# Editing an antibody Fv against a HalOD1 domain protein

The target is a HalOD1 output domain-containing protein from an unclassified Halomarina.

Target sequence: MPSTDDPPDPLPAVYTASYDPGETPPSVALVLAVAEVEGVDPLELNDSLYASVDPECLDGLLRPRFDGTLRLDGHVSFRCCGYHVTVAGDGSITVSSAGCGCPE

The site spans a strand with exposed backbone, an acidic loop, and a helix bearing both hydrophobic side chains and glutamates.

Starting Fv: VH: EVQLLESGGGLVQPGGSLRLSCAASGFSISAYPMSWVRQAPGKGLEWVSTIRGHRGYTYDAESVKGRFTISRDNSKNTLYLQMNSLRAEDTAVYYCAKNENIISRGTLHHPFDPWGQGTLVTVSS VL: QSALTQPRSVSGSPGQSVTISCTGTRSDVLDDLAVSWYQQHPGKAPKVIIYDNSKRASGVPDRFSGSKSGNTASLTISGLQAEDEADYYCSASVGGYFLFGGGTKVTVL

The predicted pose of the binder on its target:
Amino acid sequence: MPSTDDPPDPLPAVYTASYDPGETPPSVALVLAVAEVEGVDPLELNDSLYASVDPECLDGLLRPRFDGTLRLDGHVSFRCCGYHVTVAGDGSITVSSAGCGCPE
Amino acid sequence: EVQLLESGGGLVQPGGSLRLSCAASGFSISAYPMSWVRQAPGKGLEWVSTIRGHRGYTYDAESVKGRFTISRDNSKNTLYLQMNSLRAEDTAVYYCAKNENIISRGTLHHPFDPWGQGTLVTVSS
Amino acid sequence: QSALTQPRSVSGSPGQSVTISCTGTRSDVLDDLAVSWYQQHPGKAPKVIIYDNSKRASGVPDRFSGSKSGNTASLTISGLQAEDEADYYCSASVGGYFLFGGGTKVTVL
Repeated sequence: MPSTDDPPDPLPAVYTASYDPGETPPSVALVLAVAEVEGVDPLELNDSLYASVDPECLDGLLRPRFDGTLRLDGHVSFRCCGYHVTVAGDGSITVSSAGCGCPE
Repeated sequence: EVQLLESGGGLVQPGGSLRLSCAASGFSISAYPMSWVRQAPGKGLEWVSTIRGHRGYTYDAESVKGRFTISRDNSKNTLYLQMNSLRAEDTAVYYCAKNENIISRGTLHHPFDPWGQGTLVTVSS
Repeated sequence: QSALTQPRSVSGSPGQSVTISCTGTRSDVLDDLAVSWYQQHPGKAPKVIIYDNSKRASGVPDRFSGSKSGNTASLTISGLQAEDEADYYCSASVGGYFLFGGGTKVTVL
């Protein structure tokens, strides 16, 4: 059975960042990362990005546990703006080309 | 292991040109900002130029704007600095550096880590 | 044109502490900026020792500590050792541009 842990095919990353989930909500980190990749003001992205992923759900899934420990095994992957985006509870964000690896 | 290796430095006359190269290994240069930082003999560090983002946006220090052009070739994992209209004050060791992308307290910042060993450019008659 | 001011030199005996300041030339230059610190031994490339004001880079001994209060960042080296003799630079970024302080030479007596 395929894993839902989806560091997918080896497409080259176009952006890799780290964040501290105890300081910065995953949803905020996501907006800053995508805005950097697109070269735009983060405020210009909020509505369109959050149409692709619910920020409260993302934060609920990935924020640290009640005792402050990180969710090292948690991640959410989705497509946005022509990219494949992975946000992890361990404090990583990866953006790669949305190339699906599909045969031509 | 992450490594950066600069090359292309040398002696050049004022008004001349050089192209510096920085071969990167152990990471993909497409995923991080990349920078050139220089150090004139006996002097401090001076930021020169940075390329970042998927589209390759560039930022240049005012002292080199219009004369130097940073670029990269992602397929060769190599960063370049094309230096034109060189002046004596451009004499320095030129370091290639990788920038991290760190999001902390709701902001994004980019420390230089790691640095290459540098290549010397001497501009003299 | 440096927007960041550091003392030119500081010195201390082995085992003592030294502190290097990094202050914005105009007030508020550093208030919202993350500061990093770089160590450079003679003839060598710089390496990062502190980032995000106070976080140590991998492999950096815990005798190195950083802090920032308002427009001033500080690097403290406690338990000073001979190998800490080097030049130290602070750095921050503003609007896609990078600033470096003028550097501080640490001498171990």

Binder residues carry the prefix H: (heavy chain) or L: (light chain), and target residues have none. Numbering is sequential along each chain. Every structure and outcome here comes from computation, not measurement. Each mutant is compared with the parent, the best design so far.

## 1. H:H54R

H:H54, in CDR-H2, rests against V14, V37 and Y83. Predicted affinity is essentially unchanged, and the parent stays. Arginine hydrogen-bonds to Y83 and the V37 backbone but loses V14, apparently an even trade.

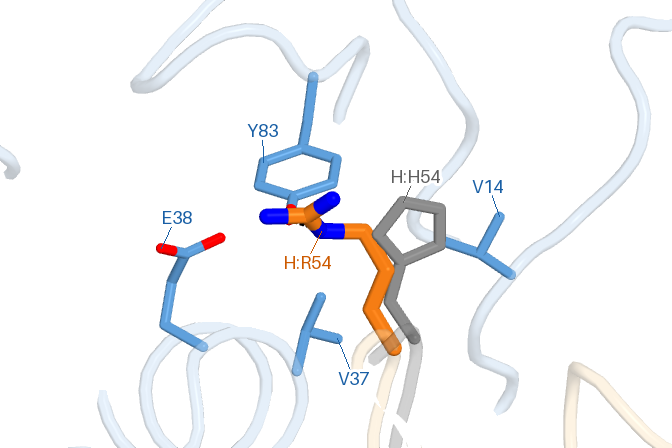
H:H54R beside V14, V37, E38 and Y83, with the old side chain gray, the new one orange and target residues blue. These views use one predicted model apiece and draw its polar contacts as dashes; the discussion ignores those that don't recur across predictions.

## 2. H:A31L

H:A31, in CDR-H1, touches A13 and Y15 and shares a backbone hydrogen bond with T16. Predicted affinity rises, and this mutant becomes the parent. Leucine adds V14 and gives up the T16 bond, while H:Y32 now meets Y15 and bonds to the T16 backbone. H:H54 gains a backbone bond to V37. The larger hydrophobic side chain probably covers the strand more fully.

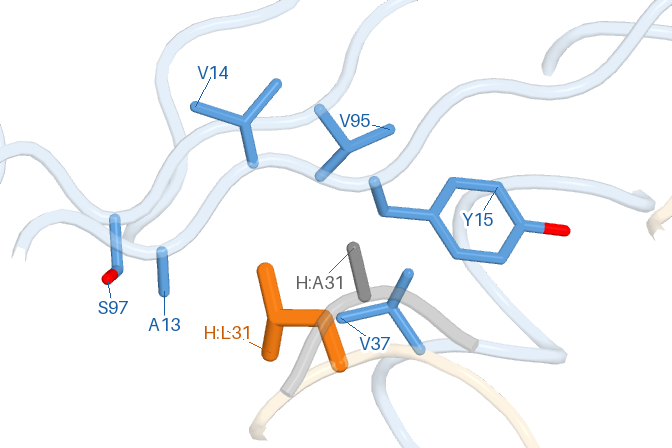
H:A31L near A13, V14 and Y15, with the old binder laid onto the new pose.

## 3. H:G106Q

The backbone of H:G106, in CDR-H3, hydrogen-bonds to T24. The mutant comes out behind in the prediction. Glutamine loses that bond and only grazes L32, and the recently gained contacts of H:Y32 and H:H54 disappear. Glycine may permit a loop shape that larger residues disfavor.

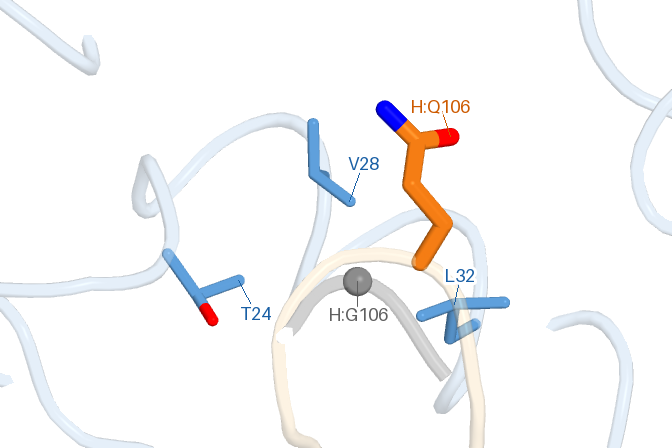
H:G106Q with T24, V28 and L32.

## 4. H:L31F/H:L108N

H:L31 covers A13, V14 and Y15, while H:L108, in CDR-H3, lies against E36. The prediction is about level, so neither edit is kept. Phenylalanine trades V14 for V37, Y83 and S96. Asparagine leaves E36 to bond with the L32 backbone. Gains and losses may cancel.

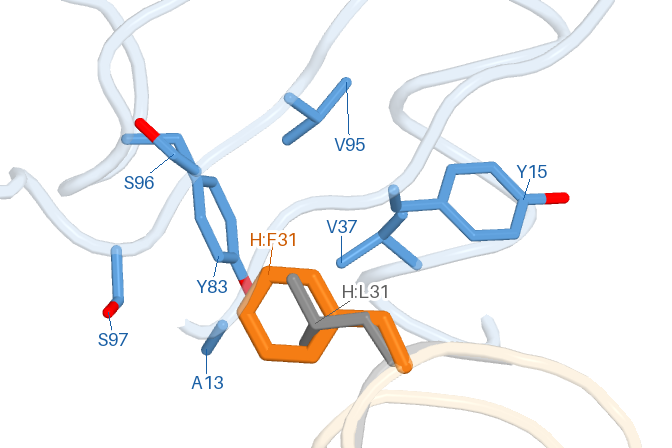
H:L31F among A13, Y15, V37, Y83 and S96.

## 5. H:S104N/H:G106F

These CDR-H3 residues hold the target loop, H:S104 bonding to E23 and H:G106 to T24. Predicted affinity falls sharply. Asparagine switches to T24, and phenylalanine lies against V28. H:Y32 and H:H54 lose the same contacts as in mutant 3, which suggests glycine replacement as a shared cause, though the serine edit may contribute.

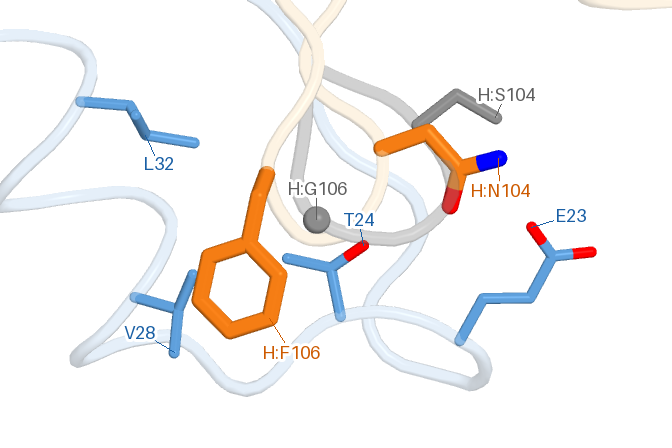
H:S104N/H:G106F with E23, T24, V28 and L32.

## 6. H:H110Y

H:H110, in CDR-H3, hydrogen-bonds to E36 on the helix. With tyrosine, predicted affinity is much lower. The new side chain still bonds to E36 and also presses against it, so the contacts do not explain the loss.

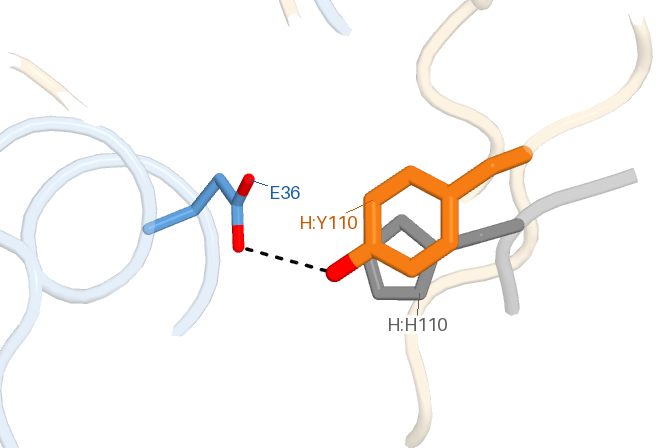
H:H110Y beside E36.

## 7. H:N101S/H:I102V

In CDR-H3, H:N101 lies over Y15 and A17 and hydrogen-bonds to Y15 and the backbones of T16 and S18. H:I102 only brushes S18. The pair comes out ahead in the prediction and is carried forward. Serine retains everything but the T16 bond, and valine remains peripheral. Smaller side chains may settle more easily beside the strand, but no new contact accounts for the gain.

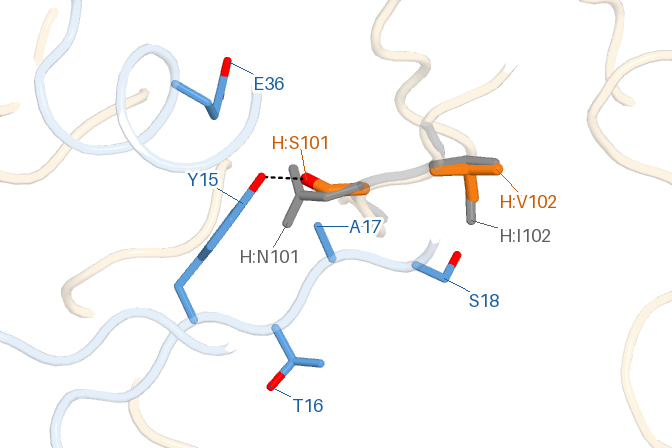
H:N101S/H:I102V along Y15, T16, A17 and S18.

## 8. H:P33L/H:G53D

H:P33, in CDR-H1, lightly contacts Y15 and E36, and H:G53, in CDR-H2, skims E36 and V37. Predicted affinity falls a long way. Both replacements remain marginal contacts, but H:Y32 loses its hold on Y15 and T16. Removing proline and glycine may reshape the loops, and aspartate could be repelled by E36.

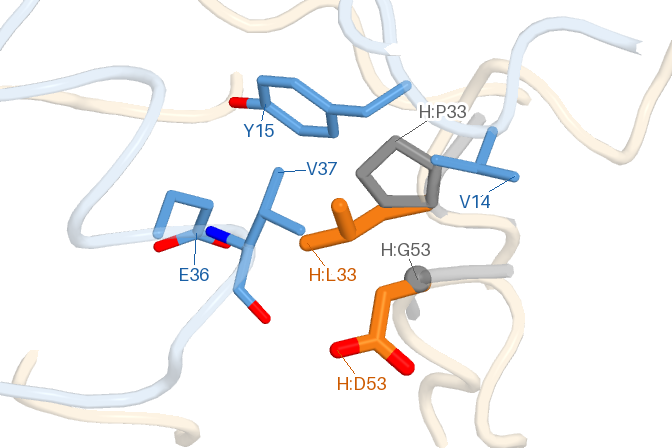
H:P33L/H:G53D near Y15, E36 and V37, with the old binder laid onto the new pose.

## 9. H:S28N/H:S104Y

H:S28, in CDR-H1, sits at the fringe of L11, P12 and A13, while H:S104 bonds to E23. Predicted affinity holds roughly steady, leaving the parent in place. Asparagine settles against that fringe and bonds to the L11 backbone, whereas tyrosine loses the E23 bond. One change may offset the other.

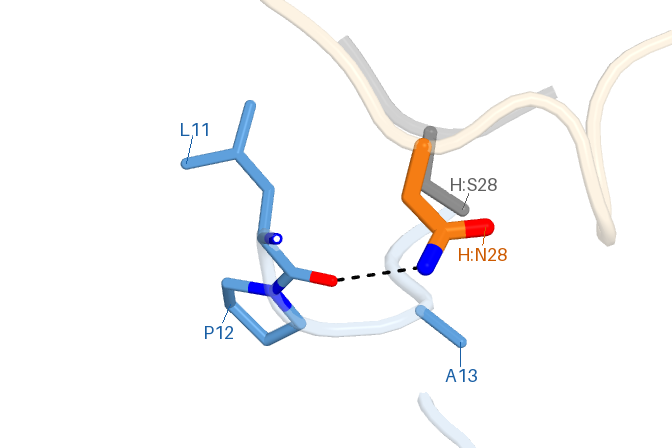
H:S28N with L11, P12 and A13.

## 10. H:R52H/H:H54L

In CDR-H2, H:R52 forms a salt bridge with E36, and H:H54 bonds to Y83 and the V37 backbone. Predicted affinity is lower than the parent's. The backbone bond survives, but the salt bridge and the Y83 bond do not. Either loss could matter, and this mutant cannot separate them.

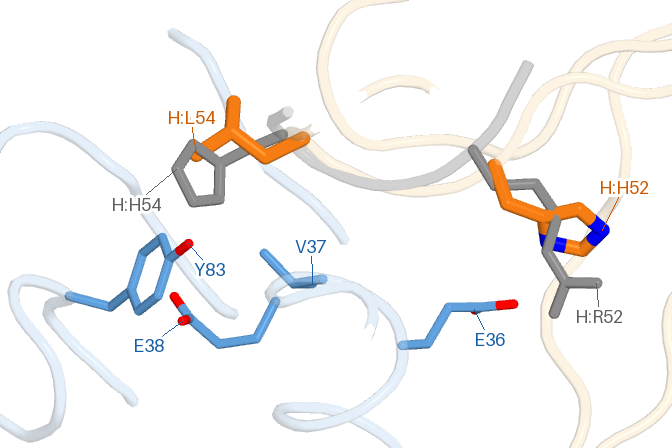
H:R52H/H:H54L beside E36, V37, E38 and Y83.

## 11. H:R55Y/H:L108Y

H:R55, in CDR-H2, pairs its charge with E38, and H:L108 leans on E36. This mutant comes out far behind in the prediction. H:Y55 scarcely reaches E38, while H:Y108 contacts L32 and E36 and bonds to their backbones. The lost salt bridge may outweigh these additions, or the ring at H:108 may fit poorly.

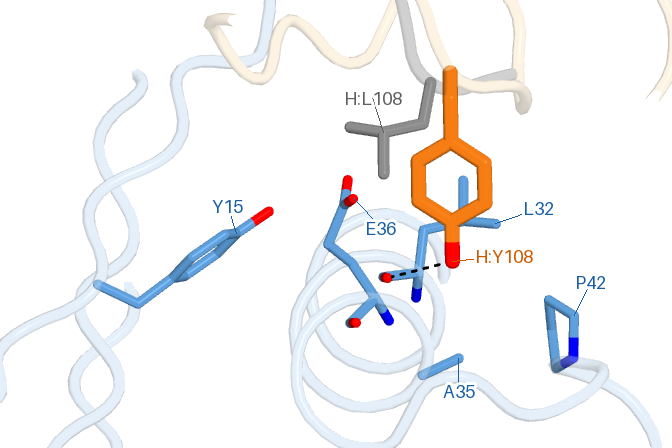
H:L108Y near Y15, L32, A35 and E36.

## 12. H:Y32L/H:S101Y

H:Y32 touches Y15 and bonds to the T16 backbone, and H:S101 engages Y15, A17 and S18. Predicted affinity falls steeply. Leucine keeps only the Y15 contact. H:Y101 exchanges the hydrogen bond to Y15 for one to E36, and H:H110 loses its own bond to E36. The large ring plausibly intrudes on that pairing.

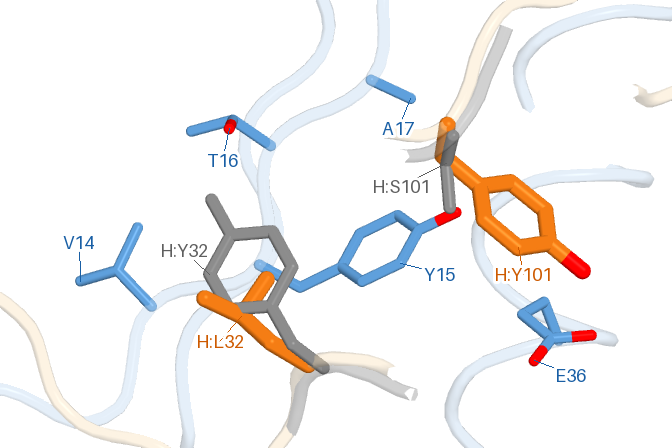
H:Y32L/H:S101Y with Y15, T16, A17 and E36.

## 13. H:S30V/H:H54W

H:S30, in CDR-H1, just reaches A13, and H:H54 bonds to V37 and Y83. Predicted affinity is far lower. Valine makes no lasting contact. Tryptophan keeps the backbone bond and spreads over V37, Y83 and S97, but the Y83 hydrogen bond goes and H:L31 loses a contact with V37. Crowding is a possible cause.

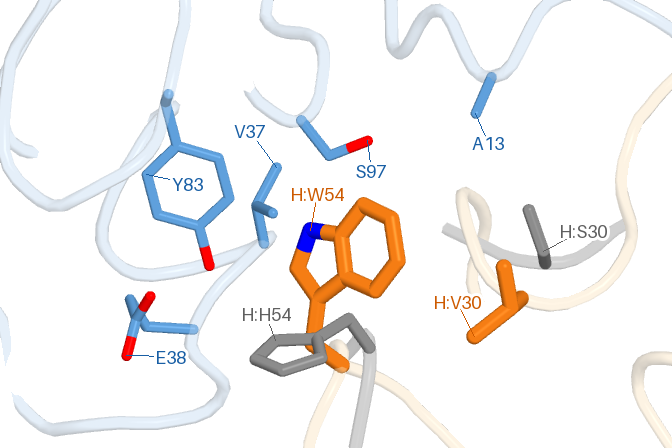
H:S30V/H:H54W among A13, V37, Y83 and S97.

## 14. H:F27I/H:L108A

H:F27, in CDR-H1, grazes L11, while H:L108 rests on E36. The prediction puts this mutant behind the parent. Isoleucine stays peripheral, and alanine has no consistent contact with the target. Reduced coverage of the helix may be responsible, although H:F27 could also support its own loop.

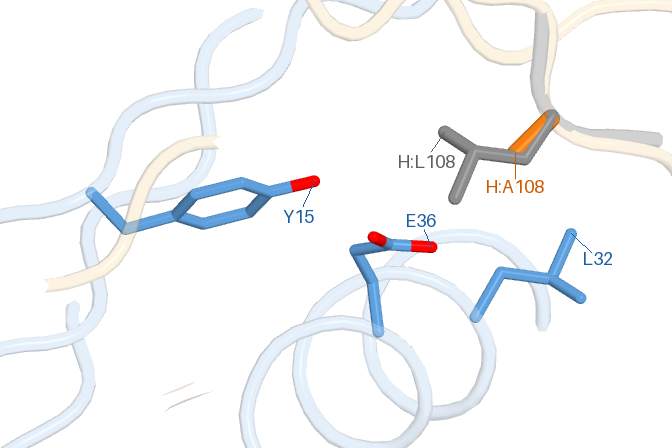
H:L108A with Y15, L32 and E36.

## 15. H:Y32S/H:S101I

Both residues line the strand, H:Y32 at Y15 and T16, and H:S101 at Y15, A17 and S18. Predicted affinity falls. H:S32 merely brushes V14. H:I101 preserves the packing and the S18 backbone bond, but its side chain cannot hydrogen-bond to Y15. Weaker polar attachment to the strand may explain the result.

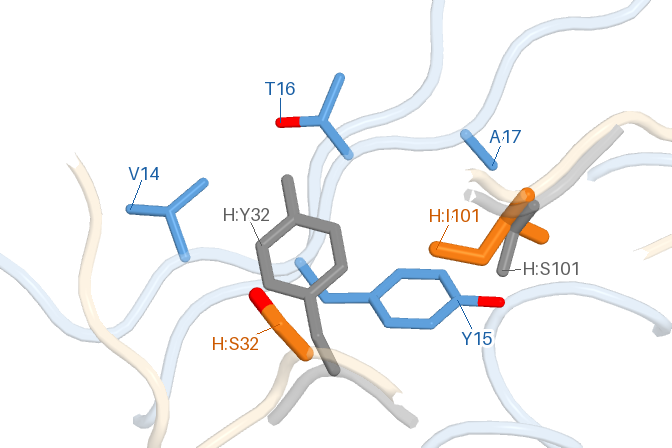
H:Y32S/H:S101I along V14, Y15, T16 and A17.

## 16. H:Y32I/H:R52Y

H:Y32 contacts Y15 and the T16 backbone, and H:R52 is salt-bridged to E36. Predicted affinity is higher, and both edits are kept. Those interactions vanish, with isoleucine only skimming V14 and Y15, and tyrosine E36. However, H:Y57 now bonds to the E36 backbone, H:S101 bonds to E36, and H:L108 reaches L32. The benefit seems indirect, arising as neighbors settle against the helix.

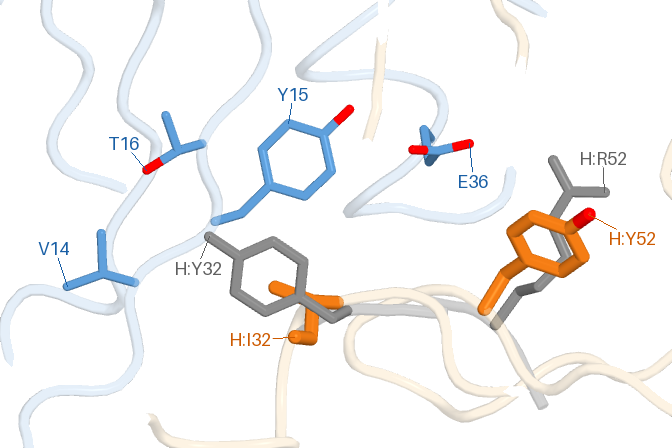
H:Y32I/H:R52Y with V14, Y15, T16 and E36.

## The resulting design

Mutant 16 is the best overall. It carries H:A31L/H:Y32I/H:R52Y/H:N101S/H:I102V, its predicted affinity is far higher than the starting design's, and its interface is modelled with confidence.

Final Fv: VH: EVQLLESGGGLVQPGGSLRLSCAASGFSISLIPMSWVRQAPGKGLEWVSTIYGHRGYTYDAESVKGRFTISRDNSKNTLYLQMNSLRAEDTAVYYCAKNESVISRGTLHHPFDPWGQGTLVTVSS VL: QSALTQPRSVSGSPGQSVTISCTGTRSDVLDDLAVSWYQQHPGKAPKVIIYDNSKRASGVPDRFSGSKSGNTASLTISGLQAEDEADYYCSASVGGYFLFGGGTKVTVL

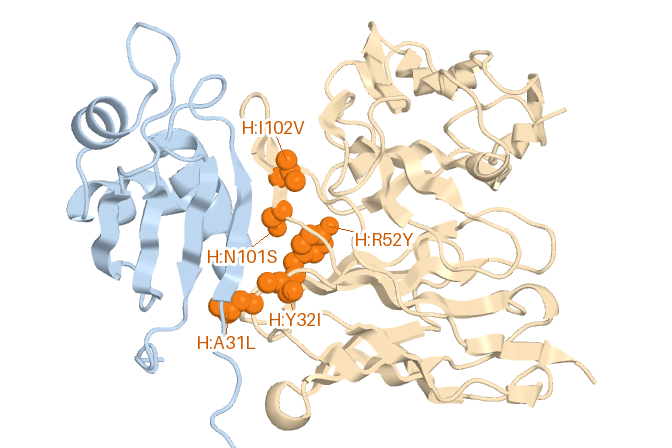
The final complex, with the target pale blue, the binder pale orange and side chains that differ from the start as orange spheres.

## What this target wants

The predictions favor a heavy chain that holds strand, loop and helix together. On the strand, they favor a sizeable hydrophobic residue at H:31, where leucine gives the only gain traced to a single edit, and a small polar residue at H:101. The unedited H:I103 pairs with the S18 backbone and contacts Y19, T24, A29 and L32.

At the loop, H:S104 and H:R105 engage E23, and glycine is preferred at H:106. Along the helix, the favored design surrounds E36 with hydrogen bonds from H:Y57, H:S101 and H:H110, with leucine alongside at H:108. The H:R52 salt bridge is dispensable in that setting. At H:54, histidine or arginine can hydrogen-bond to Y83.

The predictions disfavor large residues at H:106 and tyrosine at H:110. Paired edits also argue, less conclusively, against bulk at H:101, leucine or tryptophan at H:54, removing H:R55, and replacing H:P33 and H:G53 together. Added contacts alone do not ensure higher predicted affinity.